# Side-chain swaps in a minibinder against a Hylemonella lysozyme inhibitor domain

A strand tryptophan, its broad ring accessible to a partner, marks the binding site on the C-type lysozyme inhibitor domain-containing protein from Hylemonella. The site also includes a second tryptophan, a tyrosine, a methionine and loops bearing charged side chains.

Target sequence: MNLKKHILGLMALWLSMPLWARTEQTVNYRCEAVYQPARSVWVRSVDLAHDGNKITEVRIDGVPVYSFNVHGPQVLTALDNERIVFDAQRLSWESDWRGVMQSSGRCERE

Starting binder, 70 residues: SPVSREAFEEYLRFLKFVGRELLSERDYEAAMREYKERIERGEARSYGEAFAILPDIISRFVDEARARAA

The predicted pose of the binder on its target:
């Protein structure tokens, strides 16, 4: 009896979590980053998930980055020693790998 | 969300570019050898765990090379 009530209570709590809270829209960008001093071009992807109010997830090259800051149209983050600034209004990419290699380029929304 | 095989493989190519650009040929070969050995030992049980290994190795080799130059 008490176990059934406990299980039903847990199911009710789980079912009461709103399904609409899990509605996210993802916008994908493709950036052509030119690295210096190598002068090599690399295609980098930026994926931004929104919950209708704010950015909830950022992925760089399909890799989730959990430490990011949103400042206006800019997303500032890092992936493995590369600090990245993506600008969704200017459609631009900038990065710095620990002061020894930098990139910049243009992005397109996909 | 977990790291897919496709994302892992694509980012791995980028990491190899980083290693070749920032490390001497000798240090790059040593870094890649260490990476291969750690993977063969089974140190990664997922693409997410494998994903972190090479960046850590490259970062350490870069730090050591810069310390020698200082």
């Amino acid at each position: 009896m008490n176990l059934k009530k406990h299980i039903l209570g847990l199911m009710a709590l789980w079912l009461s979590m709103p399904l609409w809270a899990r509605t996210e829209q993802t916008v994908n960008y493709r950036c052509e980053a030119v690295y210096q001093p190598a002068r090599s071009v690399w295609v980098r992807s930026v994926d931004l998930a929104h919950d209708g109010n704010k950015i909830t997830e950022v992925r760089i090259d399909g890799v989730p980055v959990y430490s990011f800051n949103v400042h206006g149209p800019q997303v500032l983050t890092a992936l493995d020693n590369e600090r990245i600034v993506f600008d969704a209004q200017r459609l631009s990419w900038e990065s710095d790998w620990r002061g020894v290699m930098q990139s910049s380029g243009r992005c397109e929304r996909e | 969300s977990p790291v897919s095989r496709e994302a892992f493989e694509e980012y791995l190519r980028f990491l190899k570019f980083v290693g070749r650009e920032l490390l001497s040929e000798r240090d790059y070969e040593a870094a890649m050898r260490e990476y291969k050995e750690r993977i063969e030992r089974g140190e990664a049980r997922s693409y997410g765990e494998a994903f972190a290994i090479l960046p850590d190795i490259i970062s350490r080799f870069v730090d050591e090379a810069r310390a020698r130059a200082a």

Every structure and outcome here reflects a computed picture of the interface, and none was measured at the bench.

In the starting model, binder helices 1 and 3 faced the target. Each variant was made from the best design up to that point, called the incumbent, and was compared with it.

## E21→P and L22→R

Predicted affinity fell sharply with E21→P and L22→R, adjacent swaps in helix 1. Binder E21 had hydrogen-bonded to the backbone of target A38 and rested against M101, while binder L22 had lain against target W97, V100 and M101. The variant could not be placed reliably on the target. Proline tends to disrupt a helix, and arginine brings charge to a nonpolar patch, so either could have been responsible.

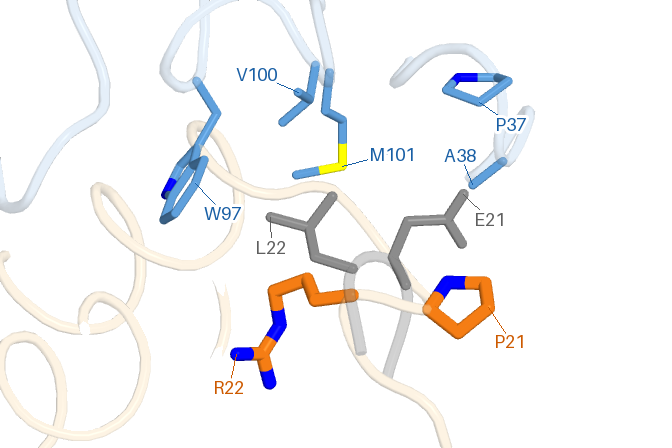
E21→P and L22→R, overlaid on the earlier pose, with old side chains in gray, new ones in orange and target P37, A38, W97, V100 and M101 in blue. Throughout, dashed lines are the polar contacts of just the one model drawn; the text goes by what most predictions agree on, which may be fewer bonds.

## F14→I and L22→F

The variant carrying F14→I and L22→F was predicted to bind much more weakly. In helix 1, the F14 ring had sat against target Y35, W42 and R44, and after the swaps no dependable binding geometry emerged. Isoleucine lacks a flat aromatic face, and phenylalanine at position 22 may have been too bulky beside target W97. Keeping both positions hydrophobic was evidently not enough.

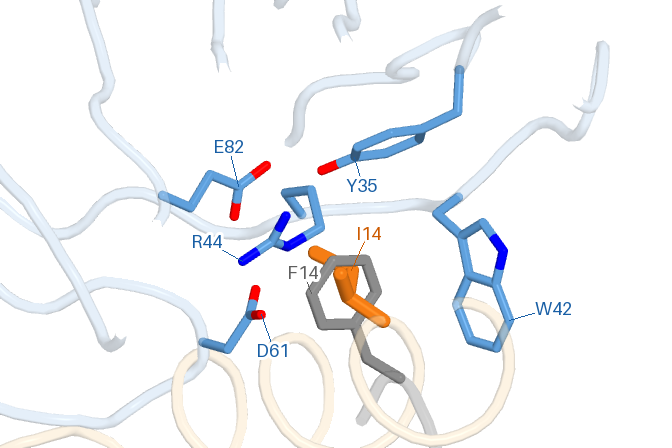
F14→I, overlaid on the earlier pose, near target Y35, W42 and R44.

## F14→R and S59→D

Combining F14→R with S59→D gave a design far inferior by the score. Binder S59, in helix 3, had hydrogen-bonded to target R98, a partner that aspartate could in principle suit. Arginine at position 14, however, replaced a ring with a positive charge next to target R44. That seems the likelier problem, although the swaps were not separated and the modelled complex was too uncertain to show new contacts.

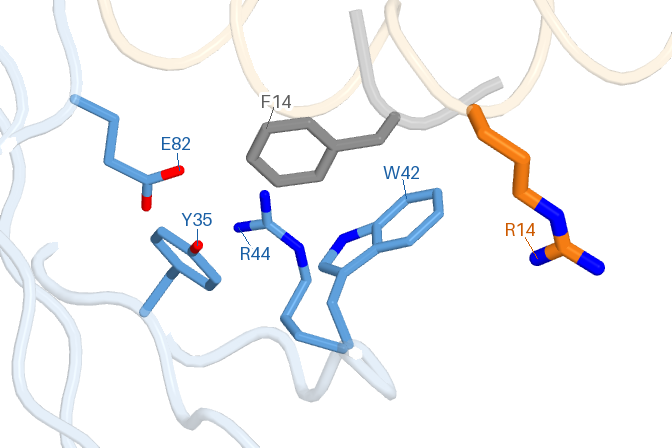
F14→R, superimposed on the earlier pose, with target Y35, W42, R44 and E82.

## E21→R

On its own, E21→R decreased predicted affinity. The arginine still lay against target A38 and M101, but the hydrogen bond to the A38 backbone was gone. Elsewhere, binder R13 lost contact with target W42, and binder F51 gained contact with target L79. Glutamate can accept a hydrogen bond from a backbone amide, whereas the arginine side chain is a donor, which may explain the decline.

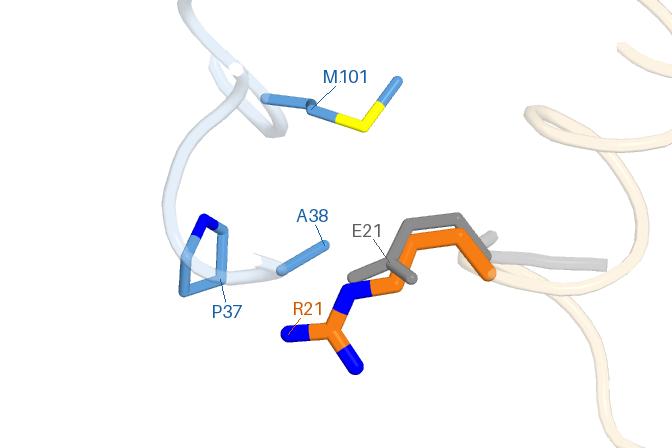
E21→R beside target P37, A38 and M101.

## D63→L

Predicted affinity fell after the helix 3 swap D63→L. The aspartate had formed a salt bridge with target R98, whereas the leucine only grazed target V100.

The surrounding contacts shifted as well. Binder D56 took up a salt bridge with target R98, and binder S59 met target W97. Meanwhile, binder L22 and V62 lost their hold on that tryptophan, and binder A7 left target G62. The replacement bridge apparently did not compensate, suggesting that D63 helped to position the binder as well as to pair a charge.

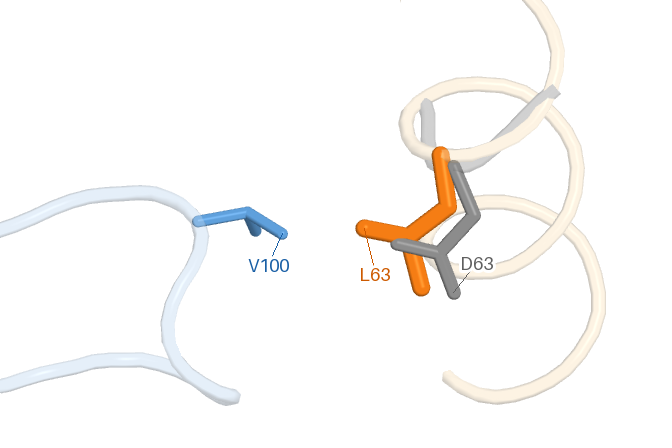
D63→L near target V100, with the old binder overlaid on the new pose.

## E10→K and R38→A

With E10→K and R38→A, predicted affinity rose. Binder E10, in helix 1, had made no lasting contact with the target, but the lysine formed a salt bridge with target D61 and a hydrogen bond to target S45. Binder position 38, in helix 2, had no consistent partner on the target before or after.

Reversing the charge near an aspartate is the more plausible source of the gain, though neither swap was tested alone. Both were carried forward in the new incumbent.

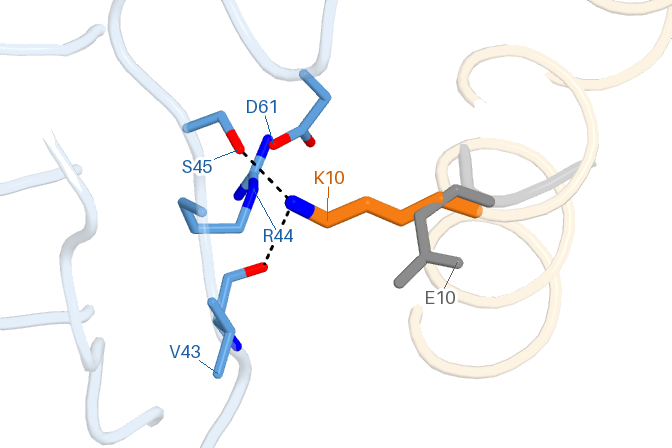
E10→K with target V43, R44, S45 and D61.

## P55→R

The P55→R variant, altered in helix 3, was inferior by the score and was set aside. Proline had rested on target D80, and arginine kept that contact while adding a salt bridge to it. At the same time, binder K10 lost its hydrogen bond to target S45. These contacts do not clearly explain the result, but they show that a new salt bridge need not improve a design.

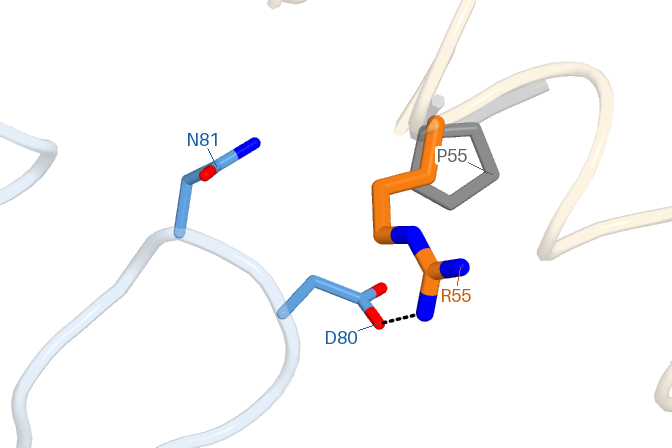
P55→R beside target D80 and N81.

## L15→H and F17→I

A large decrease in predicted affinity followed L15→H and F17→I, both in helix 1. Binder L15 had only brushed target D80, whereas binder F17 had spread across target Y35, A38, S40, W42 and M101. The variant had no trustworthy placement. Losing the broad ring probably mattered more, although a polar histidine might also have disturbed the binder's own packing.

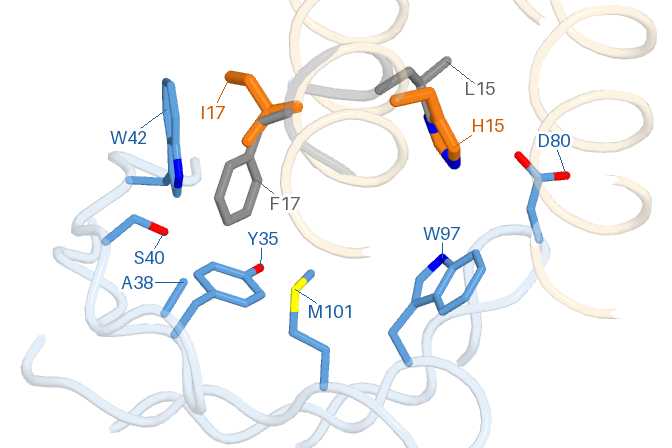
L15→H and F17→I with target Y35, A38, S40, W42, D80 and M101.

## F14→R and V18→K

Together, F14→R and V18→K made predicted affinity fall steeply. Binder V18, one helical turn beyond F14, had nestled against target W97 and M101. The swaps put two long cationic side chains on the nonpolar face of helix 1, and no convincing complex resulted. Burying those charges was probably costly. Both variants containing F14→R fared badly, though each also carried another swap.

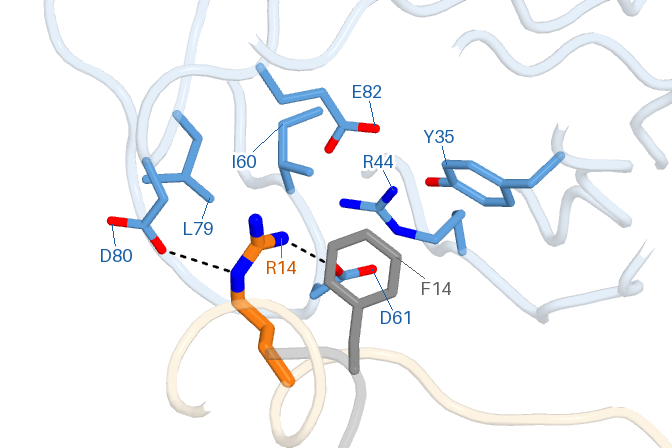
F14→R among target Y35, R44, D61, L79, D80 and E82.

## V18→S and D63→S

The double serine variant, V18→S with D63→S, was predicted to bind far more weakly. It gave up the valine that had touched target W97 and M101, along with the aspartate that had paired with target R98, and its position on the target was unresolved. Small, polar and uncharged, serine is a poor substitute in either role, so both swaps may have contributed.

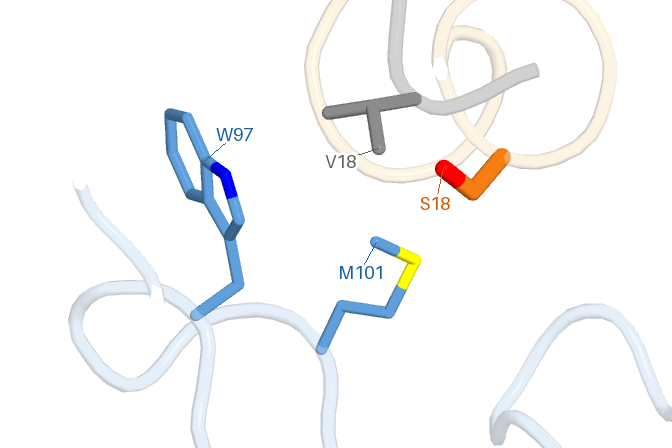
V18→S, overlaid on the earlier pose, beside target W97 and M101.

## F17→L and S59→T

The pairing of F17→L with S59→T proved markedly inferior by the score. Leucine at position 17 retained target W42 but no longer reached Y35, A38, S40 or M101. Threonine at position 59 hydrogen-bonded to target N81 and merely leaned on R98, the serine's former hydrogen-bond partner. Binder Y11 also lost its contact with target V63 and its hydrogen bond to target D80.

Taken with the earlier F17→I variant, this suggests that an aliphatic side chain could not cover the surface the ring had occupied, though position 17 was never changed alone.

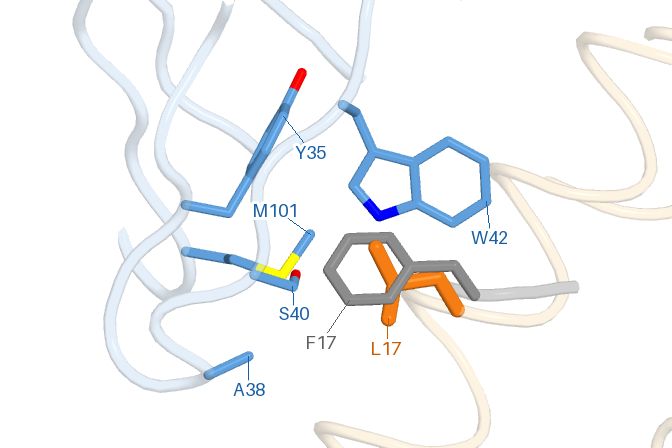
F17→L with target Y35, A38, S40, W42 and M101.

## E9→R

Predicted affinity was essentially unchanged by E9→R, and the swap was not kept. Neither side chain engaged the target persistently. Neighbouring residues point about 100 degrees apart around a helix, which probably explains why position 10 could reach the target while position 9 did not.

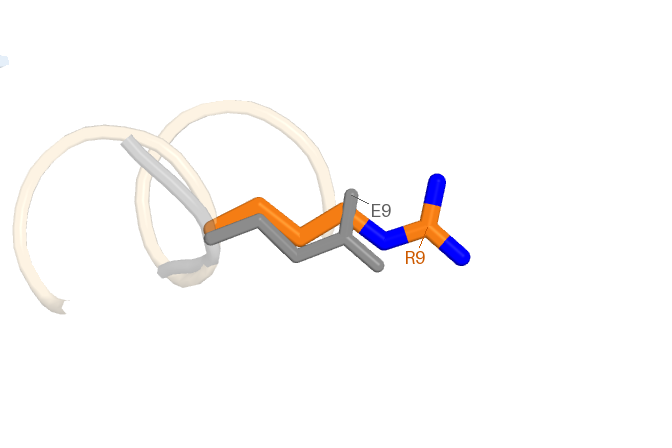
E9→R, with no target residue near enough to be drawn.

## P55→R and S59→D

When P55→R was combined with S59→D, predicted affinity increased, and the variant became the incumbent. Binder R55 again formed a salt bridge with target D80. At position 59, the serine's hydrogen bond to target R98 gave way to a salt bridge with that residue and a hydrogen bond to target N81. Target W97 gained contact with binder F14 and lost it with binder L22 and V62.

Because P55→R alone had been unfavorable in the same background, S59→D made the difference here. Whether it would have helped without R55 is unknown, since its only other appearance was in the much poorer variant with F14→R. One turn apart, R55 and D59 plausibly complemented the opposite charges of target D80 and R98.

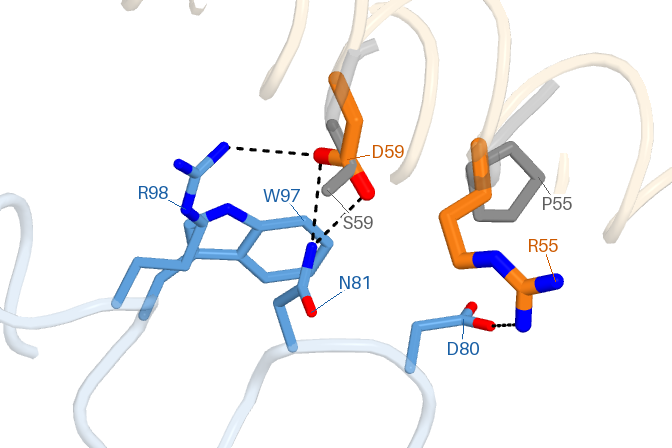
P55→R and S59→D with target D80, N81, W97 and R98.

## D59→W

The single swap D59→W caused a large fall in predicted affinity. It removed the carboxylate that had engaged target N81 and R98, and the binder could no longer be positioned with confidence. Uncharged serine had been tolerated here in earlier designs, so the bulk of tryptophan in this polar spot probably added to the cost of losing the charge.

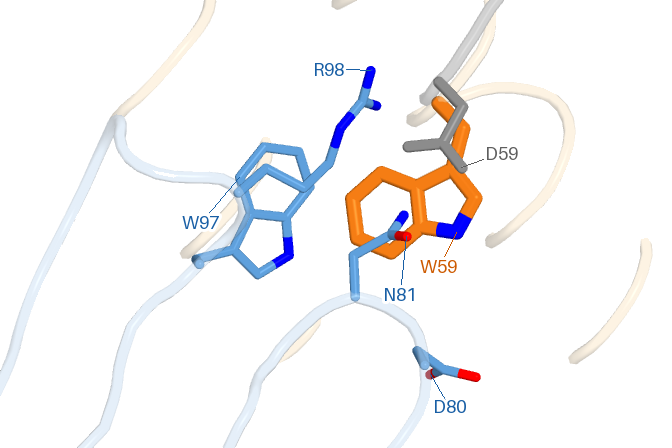
D59→W near target D80, N81, W97 and R98.

## R13→I

With R13→I in helix 1, the design was predicted to bind more weakly. Both side chains lay against target W42, so the contacts leave the difference unexplained. Arginine can interact favorably with an indole ring and suits a helix better than β-branched isoleucine does, but either reason remains conjecture.

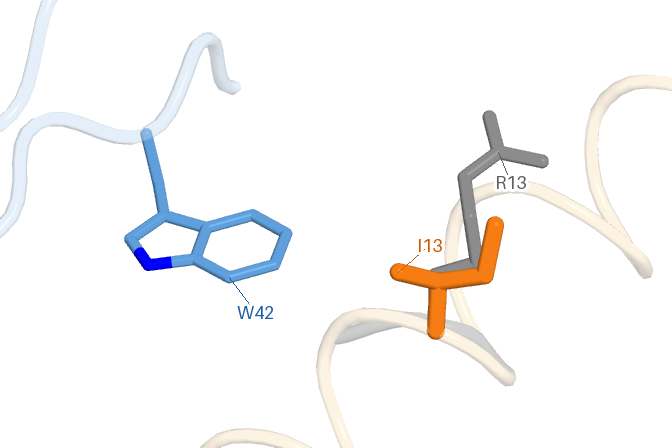
R13→I beside target W42.

## F51→L

The helix 3 swap F51→L yielded a variant predicted to bind more tightly, and it was kept. Phenylalanine had rested against target V63, which leucine only skimmed. Reduced contact does not itself account for a gain, although the smaller side chain may have let the helices settle more comfortably.

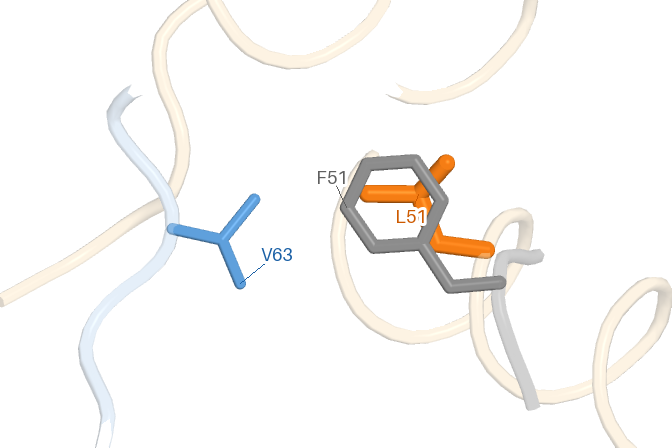
F51→L beside target V63.

## The resulting design

The best design overall carried E10→K, R38→A, F51→L, P55→R and S59→D. It was far superior to the starting binder by the score, and its interface was modelled with confidence.

Final sequence: SPVSREAFEKYLRFLKFVGRELLSERDYEAAMREYKEAIERGEARSYGEALAILRDIIDRFVDEARARAA

In this model, binder K10 engaged target D61, S45 and the V43 backbone. Binder R55 paired with target D80, and binder D63 with target R98. Binder D59 retained its hydrogen bond to target N81, although its salt bridge to R98 was no longer evident.

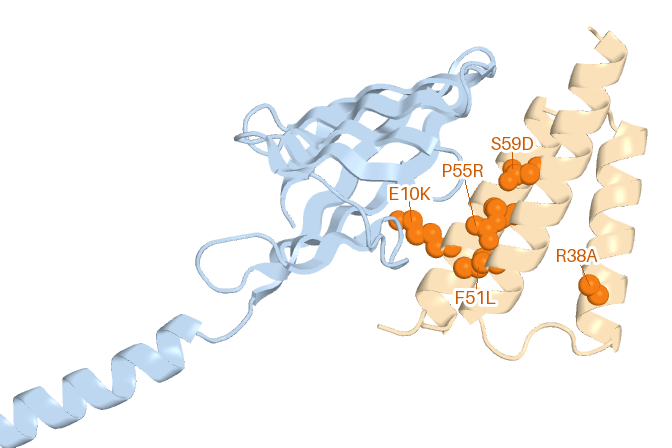
The whole final complex, with the target in pale blue, the binder in pale orange and side chains that differ from the start as orange spheres.

## What this target wants from a binder

The predictions favor a nonpolar face on binder helix 1, with aromatic rings at positions 14 and 17 against target Y35 and W42, and aliphatic side chains at 18 and 22 against the target patch of W97, V100 and M101. That preference rests on paired swaps. Single swaps support arginine at binder position 13 beside target W42, glutamate at 21 for the target A38 backbone, and leucine over phenylalanine at binder position 51.

Around this core, the predictions favor complementary charges on the binder: lysine at 10 near target D61, aspartate at 63 near target R98, and arginine at 55 together with aspartate at 59, facing target D80 and N81. They disfavor arginine at 55 on its own, a bulky ring at 59 and loss of the acid at 63. Charged, polar or helix-breaking residues in or beside the nonpolar face of helix 1 also appear best avoided.